User: What surface of the target does this antibody Fv cover? The target is an inhibitor I9 domain-containing protein from Pezizomycotina.

Target: MPTYIVTCKDDASPEQVESAKQHAKDQGGKITHEYSLIKGFAVEYPNDAVQTLESHEHIQTVEADQEVRTQ

Starting design: VH: QVQLVQSGAEVKKPGASVKVSCKASGYTFDLKNINWMRQAPGQGLEWMGWIARRIRMSKYADKFQGRVTFTLDTSISTAYMELSRLRSDDTAVYYCARLVESPGSLISYWGQGTLVTVSS VL: DVVMTQSPLSLPVTLGQPASISCRSSQSVLSPWGTNYLHWYLQKPGQSPQLLIYKASNRASGVPDRFSGSGSGTDFTLKISRVEAEDVGVYYCMQDFLGLITFGQGTKLEIK

Predicted complex (target, then binder):
């Protein structure tokens, strides 16, 4: 599964960041890293479900960690 | 506050293609993810697929794989759906939508629909 | 694919009476963390669908409290405590669990 770097909006509360992580986990994601300096996390996530990350109110950006799957 | 405005009705012959536009209006609207659905006369809603702007990916429902293409033009906040090799059973109202957003956001916006009629 | 099955498909109701619509999914739409990815839409005559209920039981903004949703896993119910004339239309359940989207066949609610 590809890895995505997800950042939340600058004004997201800690609870809203946790909501974003829980949404990612609900939809089959596996959190691989949580960032302390930015409001964000890294998640292994199915490509078929990636739109669910882009539809969360408090998520600002979603970027693929790799352009092509590493195999 | 956010509106999705679709292009007007179209009449096509079998074998042709159709391209439906879906423009986000109002405040600067990030298209993010757009879903496409259709509804044949007297029938239910059928999901065709989605396009996700930021990761530059699309997913097509199996039924439409190979015949449908989704594109975006972010400079004019417009999404497009193109369906090729039209048949009479492709006659339907086509919708673009941003579906349910999580968690506390309750906004779900659908375009007004575009009637595509395929007749010989 | 997850198949969504609604019953009834046609629902004539007397004004002021309750109505109930069932939706069953062929696979569970419940996450391991307790969230049901099942939603209800209403398509009024001549309009685009509008969201009524999200995540099984939460009313969307502006939706009257006579609408309620319940259920979990594979079996879900939409209830209208007292049907009003503005409630006519076609009701759809929809699931968006694990990145695929499927709709039920629709239930046409009519005032008899």
């Amino acid at each position: 599964m590809p890895t995505y770097i997800v950042t939340c909006k600058d004004d997201a509360s800690p609870e809203q960041v946790e909501s974003a992580k829980q949404h990612a986990k609900d939809q089959g994601g596996k959190i691989t890293h949580e960032y302390s300096l930015i409001k964000g996390f890294a998640v292994e996530y199915p490509n078929d479900a990636v739109q669910t990350l882009e539809s969360h109110e408090h998520i600002q950006t979603v970027e693929a960690d790799q352009e092509v799957r590493t195999q | 506050q956010v509106q999705l405005v679709q292009s007007g009705a179209e009449v096509k012959k079998p074998g042709a293609s159709v391209k439906v536009s879906c423009k986000a209006s109002g405040y600067t609207f990030d298209l993010k993810n757009i879903n496409w659905m259709r509804q044949a006369p007297g029938q239910g809603l059928e999901w065709m697929g989605w396009i996700a702007r930021r990761i530059r990916m699309s997913k097509y429902a199996d039924k439409f794989q190979g015949r449908v293409t989704f594109t975006l033009d972010t400079s004019i906040s417009t999404a497009y759906m193109e369906l090729s090799r039209l048949r009479s059973d492709d006659t339907a109202v086509y919708y673009c939508a941003r579906l349910v957003e999580s968690p506390g956001s309750l906004i779900s916006y659908w375009g007004q629909g575009t009637l595509v009629t395929v007749s010989s | 694919d997850v198949v969504m099955t609604q019953s009834p498909l046609s629902l004539p109701v007397t004004l002021g009476q309750p109505a109930s619509i069932s939706c069953r999914s062929s696979q569970s739409v419940l996450s391991p963390w307790g969230t049901n990815y099942l939603h209800w839409y209403l398509q009024k005559p001549g309009q685009s669908p509008q969201l009524l209920i999200y995540k099984a039981s939460n009313r969307a903004s502006g939706v009257p409290d006579r609408f309620s949703g319940s259920g979990s896993g594979t079996d879900f119910t939409l209830k209208i405590s007292r049907v009003e004339a503005e409630d006519v239309g076609v009701y759809y359940c929809m699931q968006d669990f694990l990145g695929l989207i499927t709709f039920g066949q629709g239930t046409k609610l009519e005032i008899k």

Expert: It covers two helical stretches, around target D26 and E54, with neighboring loops and a strand. All structures and outcomes here are computed predictions, not measurements. Binder residues are marked heavy or light and numbered sequentially along each chain, without an antibody numbering scheme.

User: In the first round, does light F97Y/G99S reduce affinity for the target?

Expert: Yes, it sharply reduces predicted affinity, so the start remains the running best. Both original CDR-L3 residues graze the target near Q27. The variant cannot be placed reliably, so contacts cannot explain the loss or assign it to either substitution.

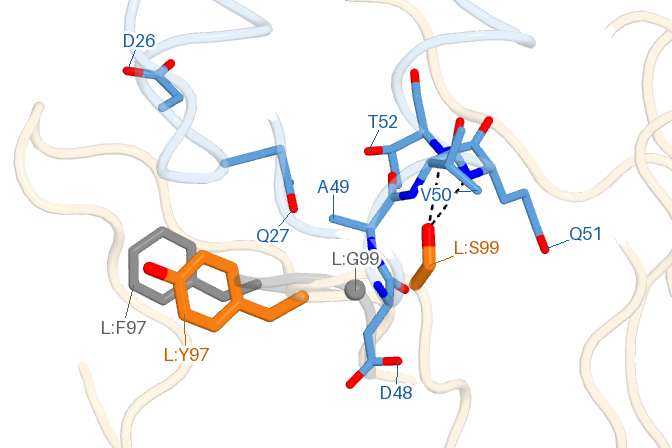
Light F97Y/G99S near target D26, Q27 and D48 through T52, with old side chains gray, new ones orange and target residues blue. Throughout, dashed lines are the polar contacts of just the one model drawn; the text follows the consensus of the predictions, so the two can differ.

User: Is it correct to say that light Y37F outperforms the running best?

Expert: Correct; it is predicted to bind far better and is carried forward. This CDR-L1 ring still rests against target D26 and Q27, but loses the hydroxyl that hydrogen-bonds to target H23 and D26. Those bonds may not repay the cost of stripping water from the hydroxyl. Heavy-chain contacts also shift, with heavy K32 gaining a bond to the backbone of target I59.

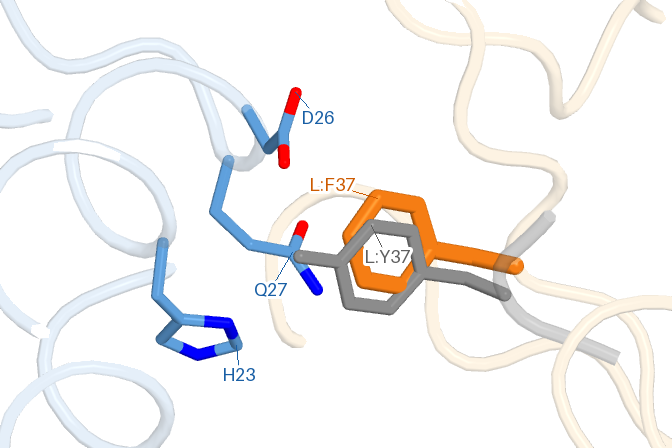
Light Y37F beside target H23, D26 and Q27.

User: True or false: heavy S58T strengthens binding.

Expert: False; predicted binding gets weaker. Neither side chain at this CDR-H2 position steadily touches the target. Nearby, heavy I55 and K59 lose packing against target E63 and D48 respectively, so the branched threonine may disturb the loop.

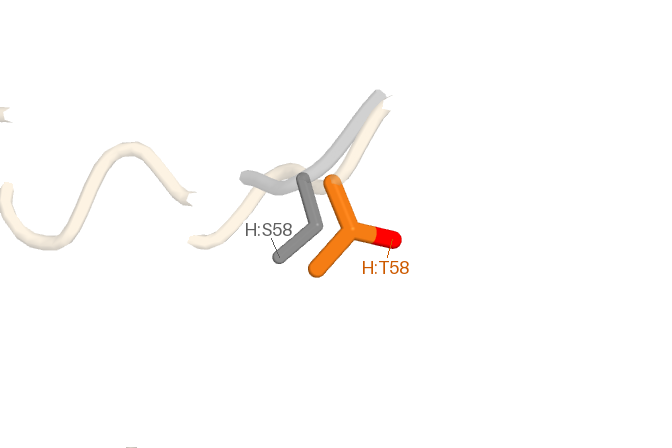
Heavy S58T, with no target residue close enough to draw.

User: Explain whether heavy W50Y gains or loses affinity.

Expert: It loses a great deal of predicted affinity. The CDR-H2 tryptophan lies against target D48, V50 and Q51. Tyrosine keeps only the packing against target Q51, and its new hydrogen bond to the backbone of target D48 apparently fails to compensate.

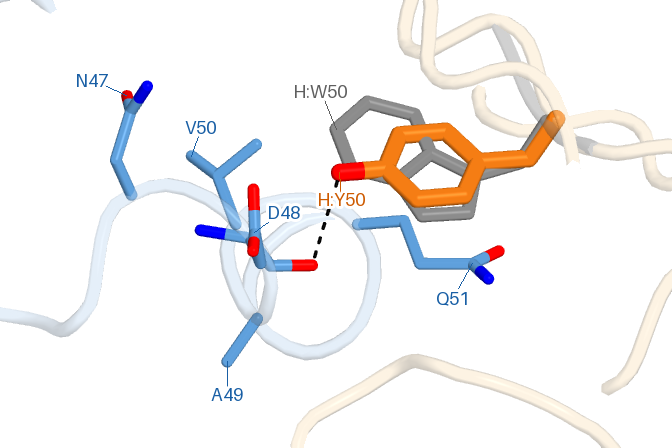
Heavy W50Y beside target D48, V50 and Q51.

User: Does heavy E101Y reduce affinity?

Expert: No, it raises predicted affinity and joins light Y37F in the running best. Both CDR-H3 residues contact target H23 and H56 and form backbone-to-backbone hydrogen bonds with target S55 and E57. An aromatic ring plausibly fits the histidines better, while removing a negative charge near acidic target residues. Heavy N33 and R98 also gain bonds to target E54.

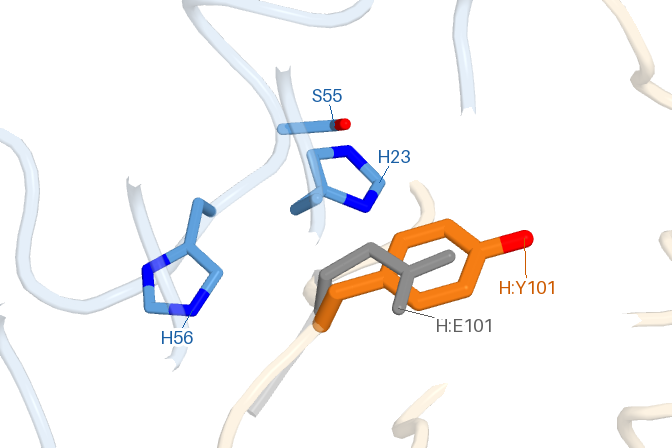
Heavy E101Y beside target H23, S55 and H56.

User: Is it correct that light W33Y outperforms the running best?

Expert: Incorrect; predicted performance is on par, and tryptophan stays. Either CDR-L1 ring lies against target Q22, K25 and D26, suggesting that the smaller aromatic covers this helix adequately.

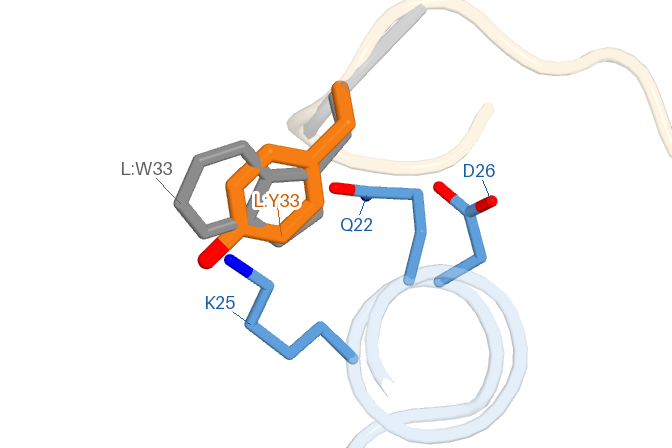
Light W33Y beside target Q22, K25 and D26.

User: True or false: heavy S102G/light F97W strengthens binding.

Expert: False; modelled binding gets much weaker. In CDR-H3, glycine gives up serine's hydrogen bond and packing with target E57, and may loosen the loop. In CDR-L3, tryptophan sits more closely against target D26 and Q27, while light W33 loses touch with target Q22. Neither substitution is tested alone, so their effects cannot be separated.

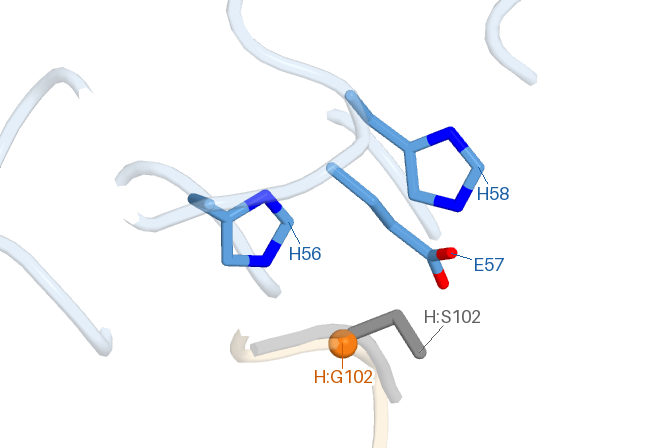
Heavy S102G beside target H56, E57 and H58.

User: Does light S31R gain or lose affinity compared with the running best?

Expert: It loses predicted affinity. The CDR-L1 serine hydrogen-bonds to the side chain of target D26. Arginine bonds to that residue's backbone instead, forming no salt bridge despite the opposite charges. Light D96 also loses its backbone bond to target Q27, so the longer side chain may unsettle this polar network.

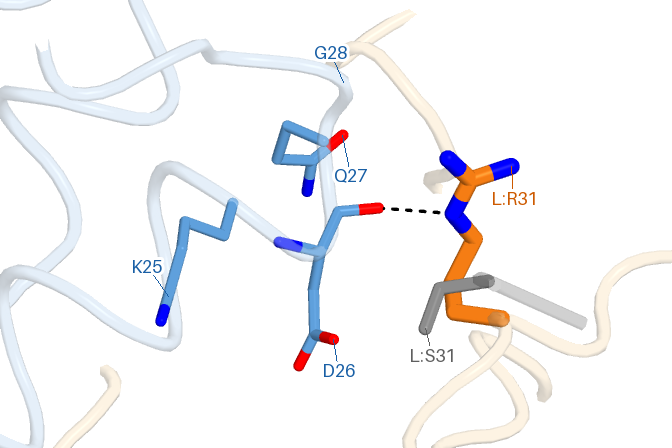
Light S31R beside target K25, D26, Q27 and G28.

User: Does heavy I55H reduce affinity?

Expert: Yes, it reduces computed affinity. The CDR-H2 isoleucine nestles against target Y4, V50, E54 and V62, and its backbone bonds to target E54. Histidine reaches target E63 but loses both interactions with target E54. A polar ring probably suits this largely hydrophobic patch less well.

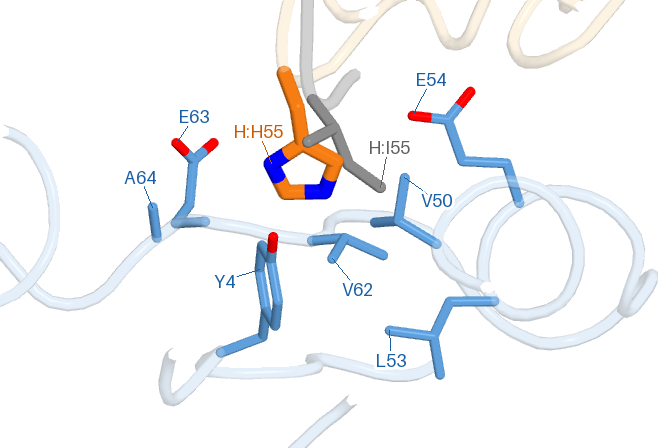
Heavy I55H among target Y4, V50, E54, V62 and E63.

User: Is it correct to say that heavy K32R/K59Y outperforms the running best?

Expert: Incorrect; it is predicted to underperform by a wide margin. In CDR-H1, arginine adds hydrogen bonds to the target backbone but brings its positive charge close to target K9. In CDR-H2, tyrosine replaces a salt bridge to target D48 with packing alone. Either electrostatic change could contribute.

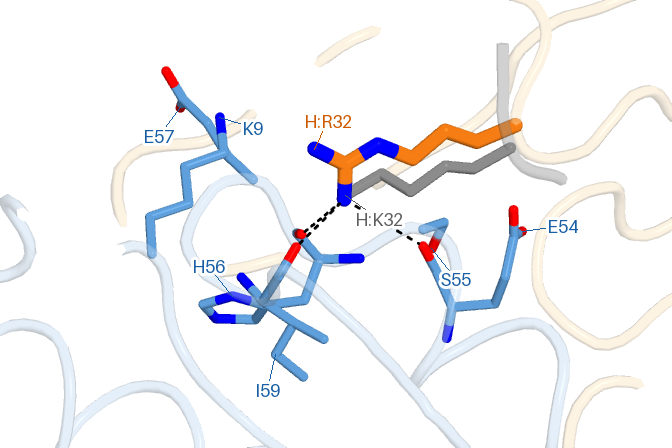
Heavy K32R near target K9, E54, H56 and I59.

User: True or false: heavy R53K/light G99A strengthens binding.

Expert: False; predicted binding gets far weaker. The CDR-H2 lysine preserves arginine's backbone bond to target E54. The CDR-L3 alanine touches target A49 and Q51 but loses glycine's backbone bond to the latter. Both variants that replace light G99 fare poorly, hinting that glycine matters, though each carries another substitution.

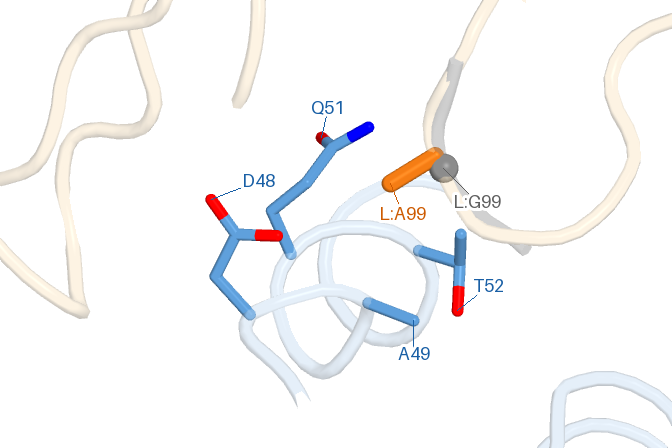
Light G99A beside target D48, A49, Q51 and T52.

User: Explain whether heavy Y101A gains or loses affinity.

Expert: It loses predicted affinity heavily. Alanine keeps the backbone bonds to target S55 and E57 but no longer reaches target H23 and H56. Tyrosine and the earlier glutamate both do, which suggests that covering these histidines is an important job of this CDR-H3 side chain.

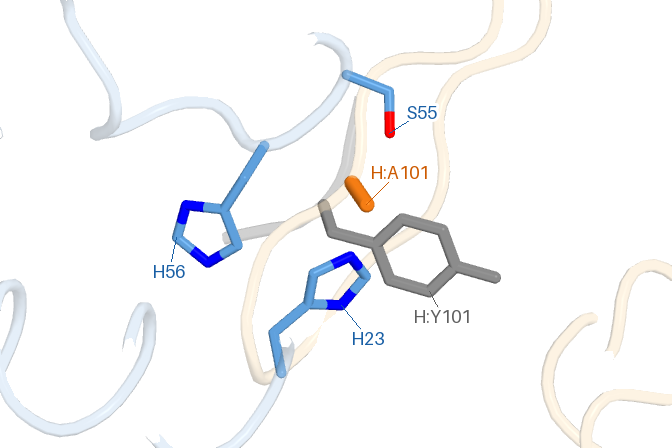
Heavy Y101A beside target H23, S55 and H56.

User: Does heavy W50N/R54L reduce affinity?

Expert: No, it raises predicted affinity, and both CDR-H2 substitutions enter the running best. Asparagine trades tryptophan's packing against target V50 and Q51 for a hydrogen bond to the latter. Leucine drops arginine's bond to the backbone of target Q60, keeps its interactions with target E54, and lies along the strand at target Q60, T61 and V62. Given the heavy W50Y result, leucine might be offsetting a cost of removing tryptophan, or asparagine might fit where tyrosine does not. This round cannot tell which.

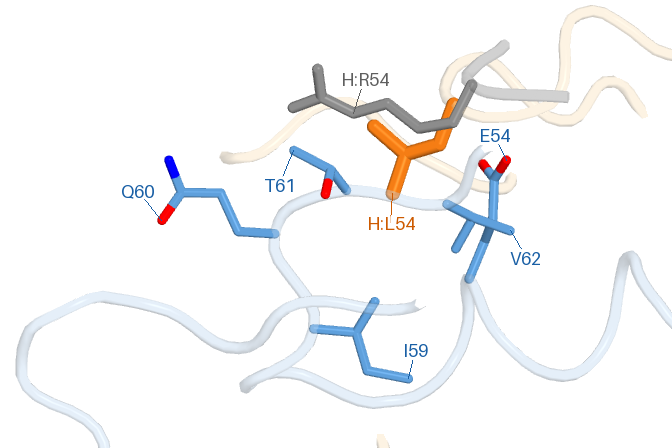
Heavy R54L beside target E54, Q60, T61 and V62.

User: Is it correct that heavy R98H outperforms the running best?

Expert: Incorrect; computed performance is on par, so arginine stays. At the base of CDR-H3, it now only brushes target E54, and histidine makes no lasting contact. There seems to be little interaction to lose.

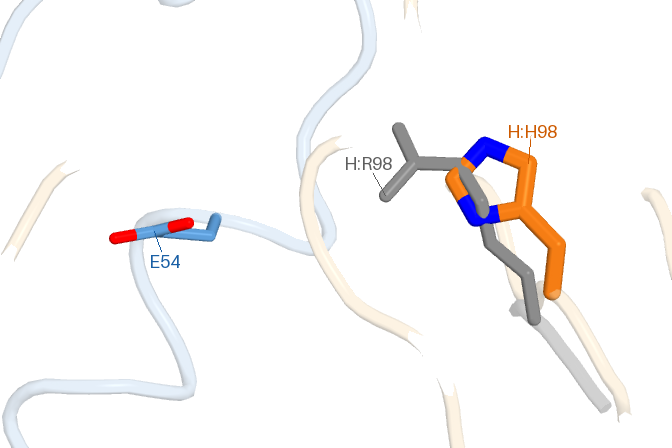
Heavy R98H near target E54.

User: True or false: light S31Y strengthens binding.

Expert: False; binding is expected to weaken. Tyrosine spreads over target D26, Q27 and G28 but lacks serine's hydrogen bond to the aspartate. Light D96 and L98 also lose their backbone bonds to target Q27. As with arginine, extra bulk appears to disrupt well-placed polar contacts.

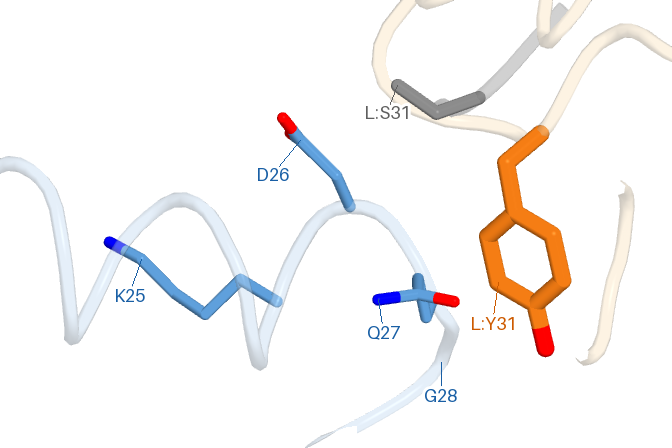
Light S31Y beside target K25, D26, Q27 and G28.

User: On the current running best, does light W33Y gain or lose affinity?

Expert: Neither; predicted affinity is conserved, and tryptophan again stays. Tyrosine still rests against target K25 and D26 but this time misses target Q22, suggesting that this contact contributes little.

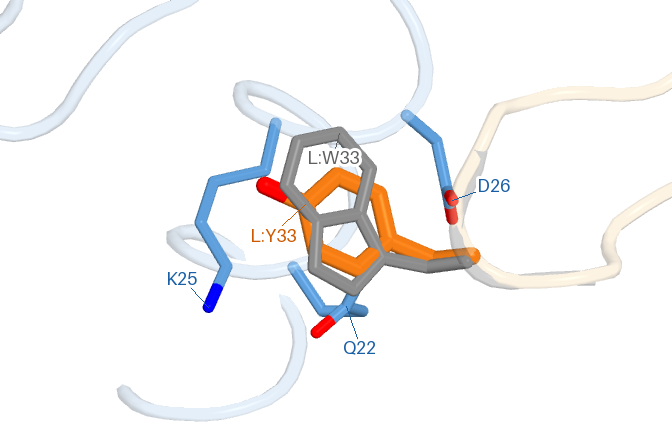
Light W33Y near target Q22, K25 and D26.

User: Which design is best overall?

Expert: The one carrying light Y37F and heavy W50N/R54L/E101Y. It is predicted to bind far better than the start, with a confidently modelled interface.

Final design: VH: QVQLVQSGAEVKKPGASVKVSCKASGYTFDLKNINWMRQAPGQGLEWMGNIARLIRMSKYADKFQGRVTFTLDTSISTAYMELSRLRSDDTAVYYCARLVYSPGSLISYWGQGTLVTVSS VL: DVVMTQSPLSLPVTLGQPASISCRSSQSVLSPWGTNFLHWYLQKPGQSPQLLIYKASNRASGVPDRFSGSGSGTDFTLKISRVEAEDVGVYYCMQDFLGLITFGQGTKLEIK

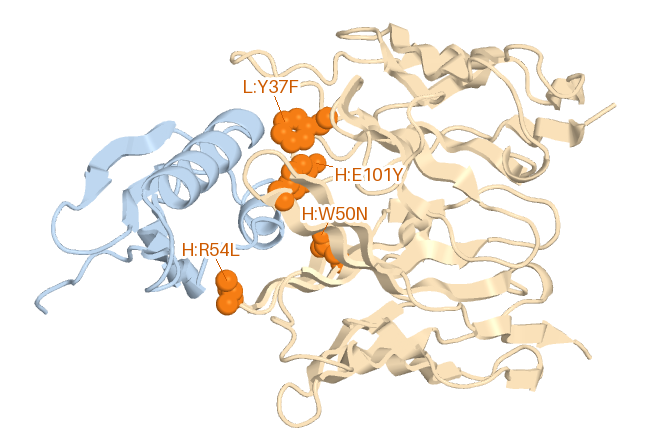
The whole final complex, with the target pale blue, the binder pale orange and side chains that differ from the start as orange spheres.

User: What does this target want from a binder?

Expert: Around target D26 and Q27, the predictions favor small hydrogen-bonding side chains, as at light S31 and T35, with phenylalanine at light 37 and either tryptophan or tyrosine at light 33. Over target H23 and H56, they favor tyrosine at heavy 101.

Target E54 takes backbone bonds from heavy 53 through 55, and the adjacent patch around target V62 appears to suit aliphatic side chains: heavy I55, and heavy L54, which is supported only together with heavy N50 bonding to target Q51.

The predictions argue against bulk at light 31, and against tyrosine at heavy 50, histidine at heavy 55, threonine at heavy 58 and alanine at heavy 101. More tentatively, since the evidence comes from paired substitutions, they favor keeping light F97 and G99 and heavy K32, R53, K59 and S102.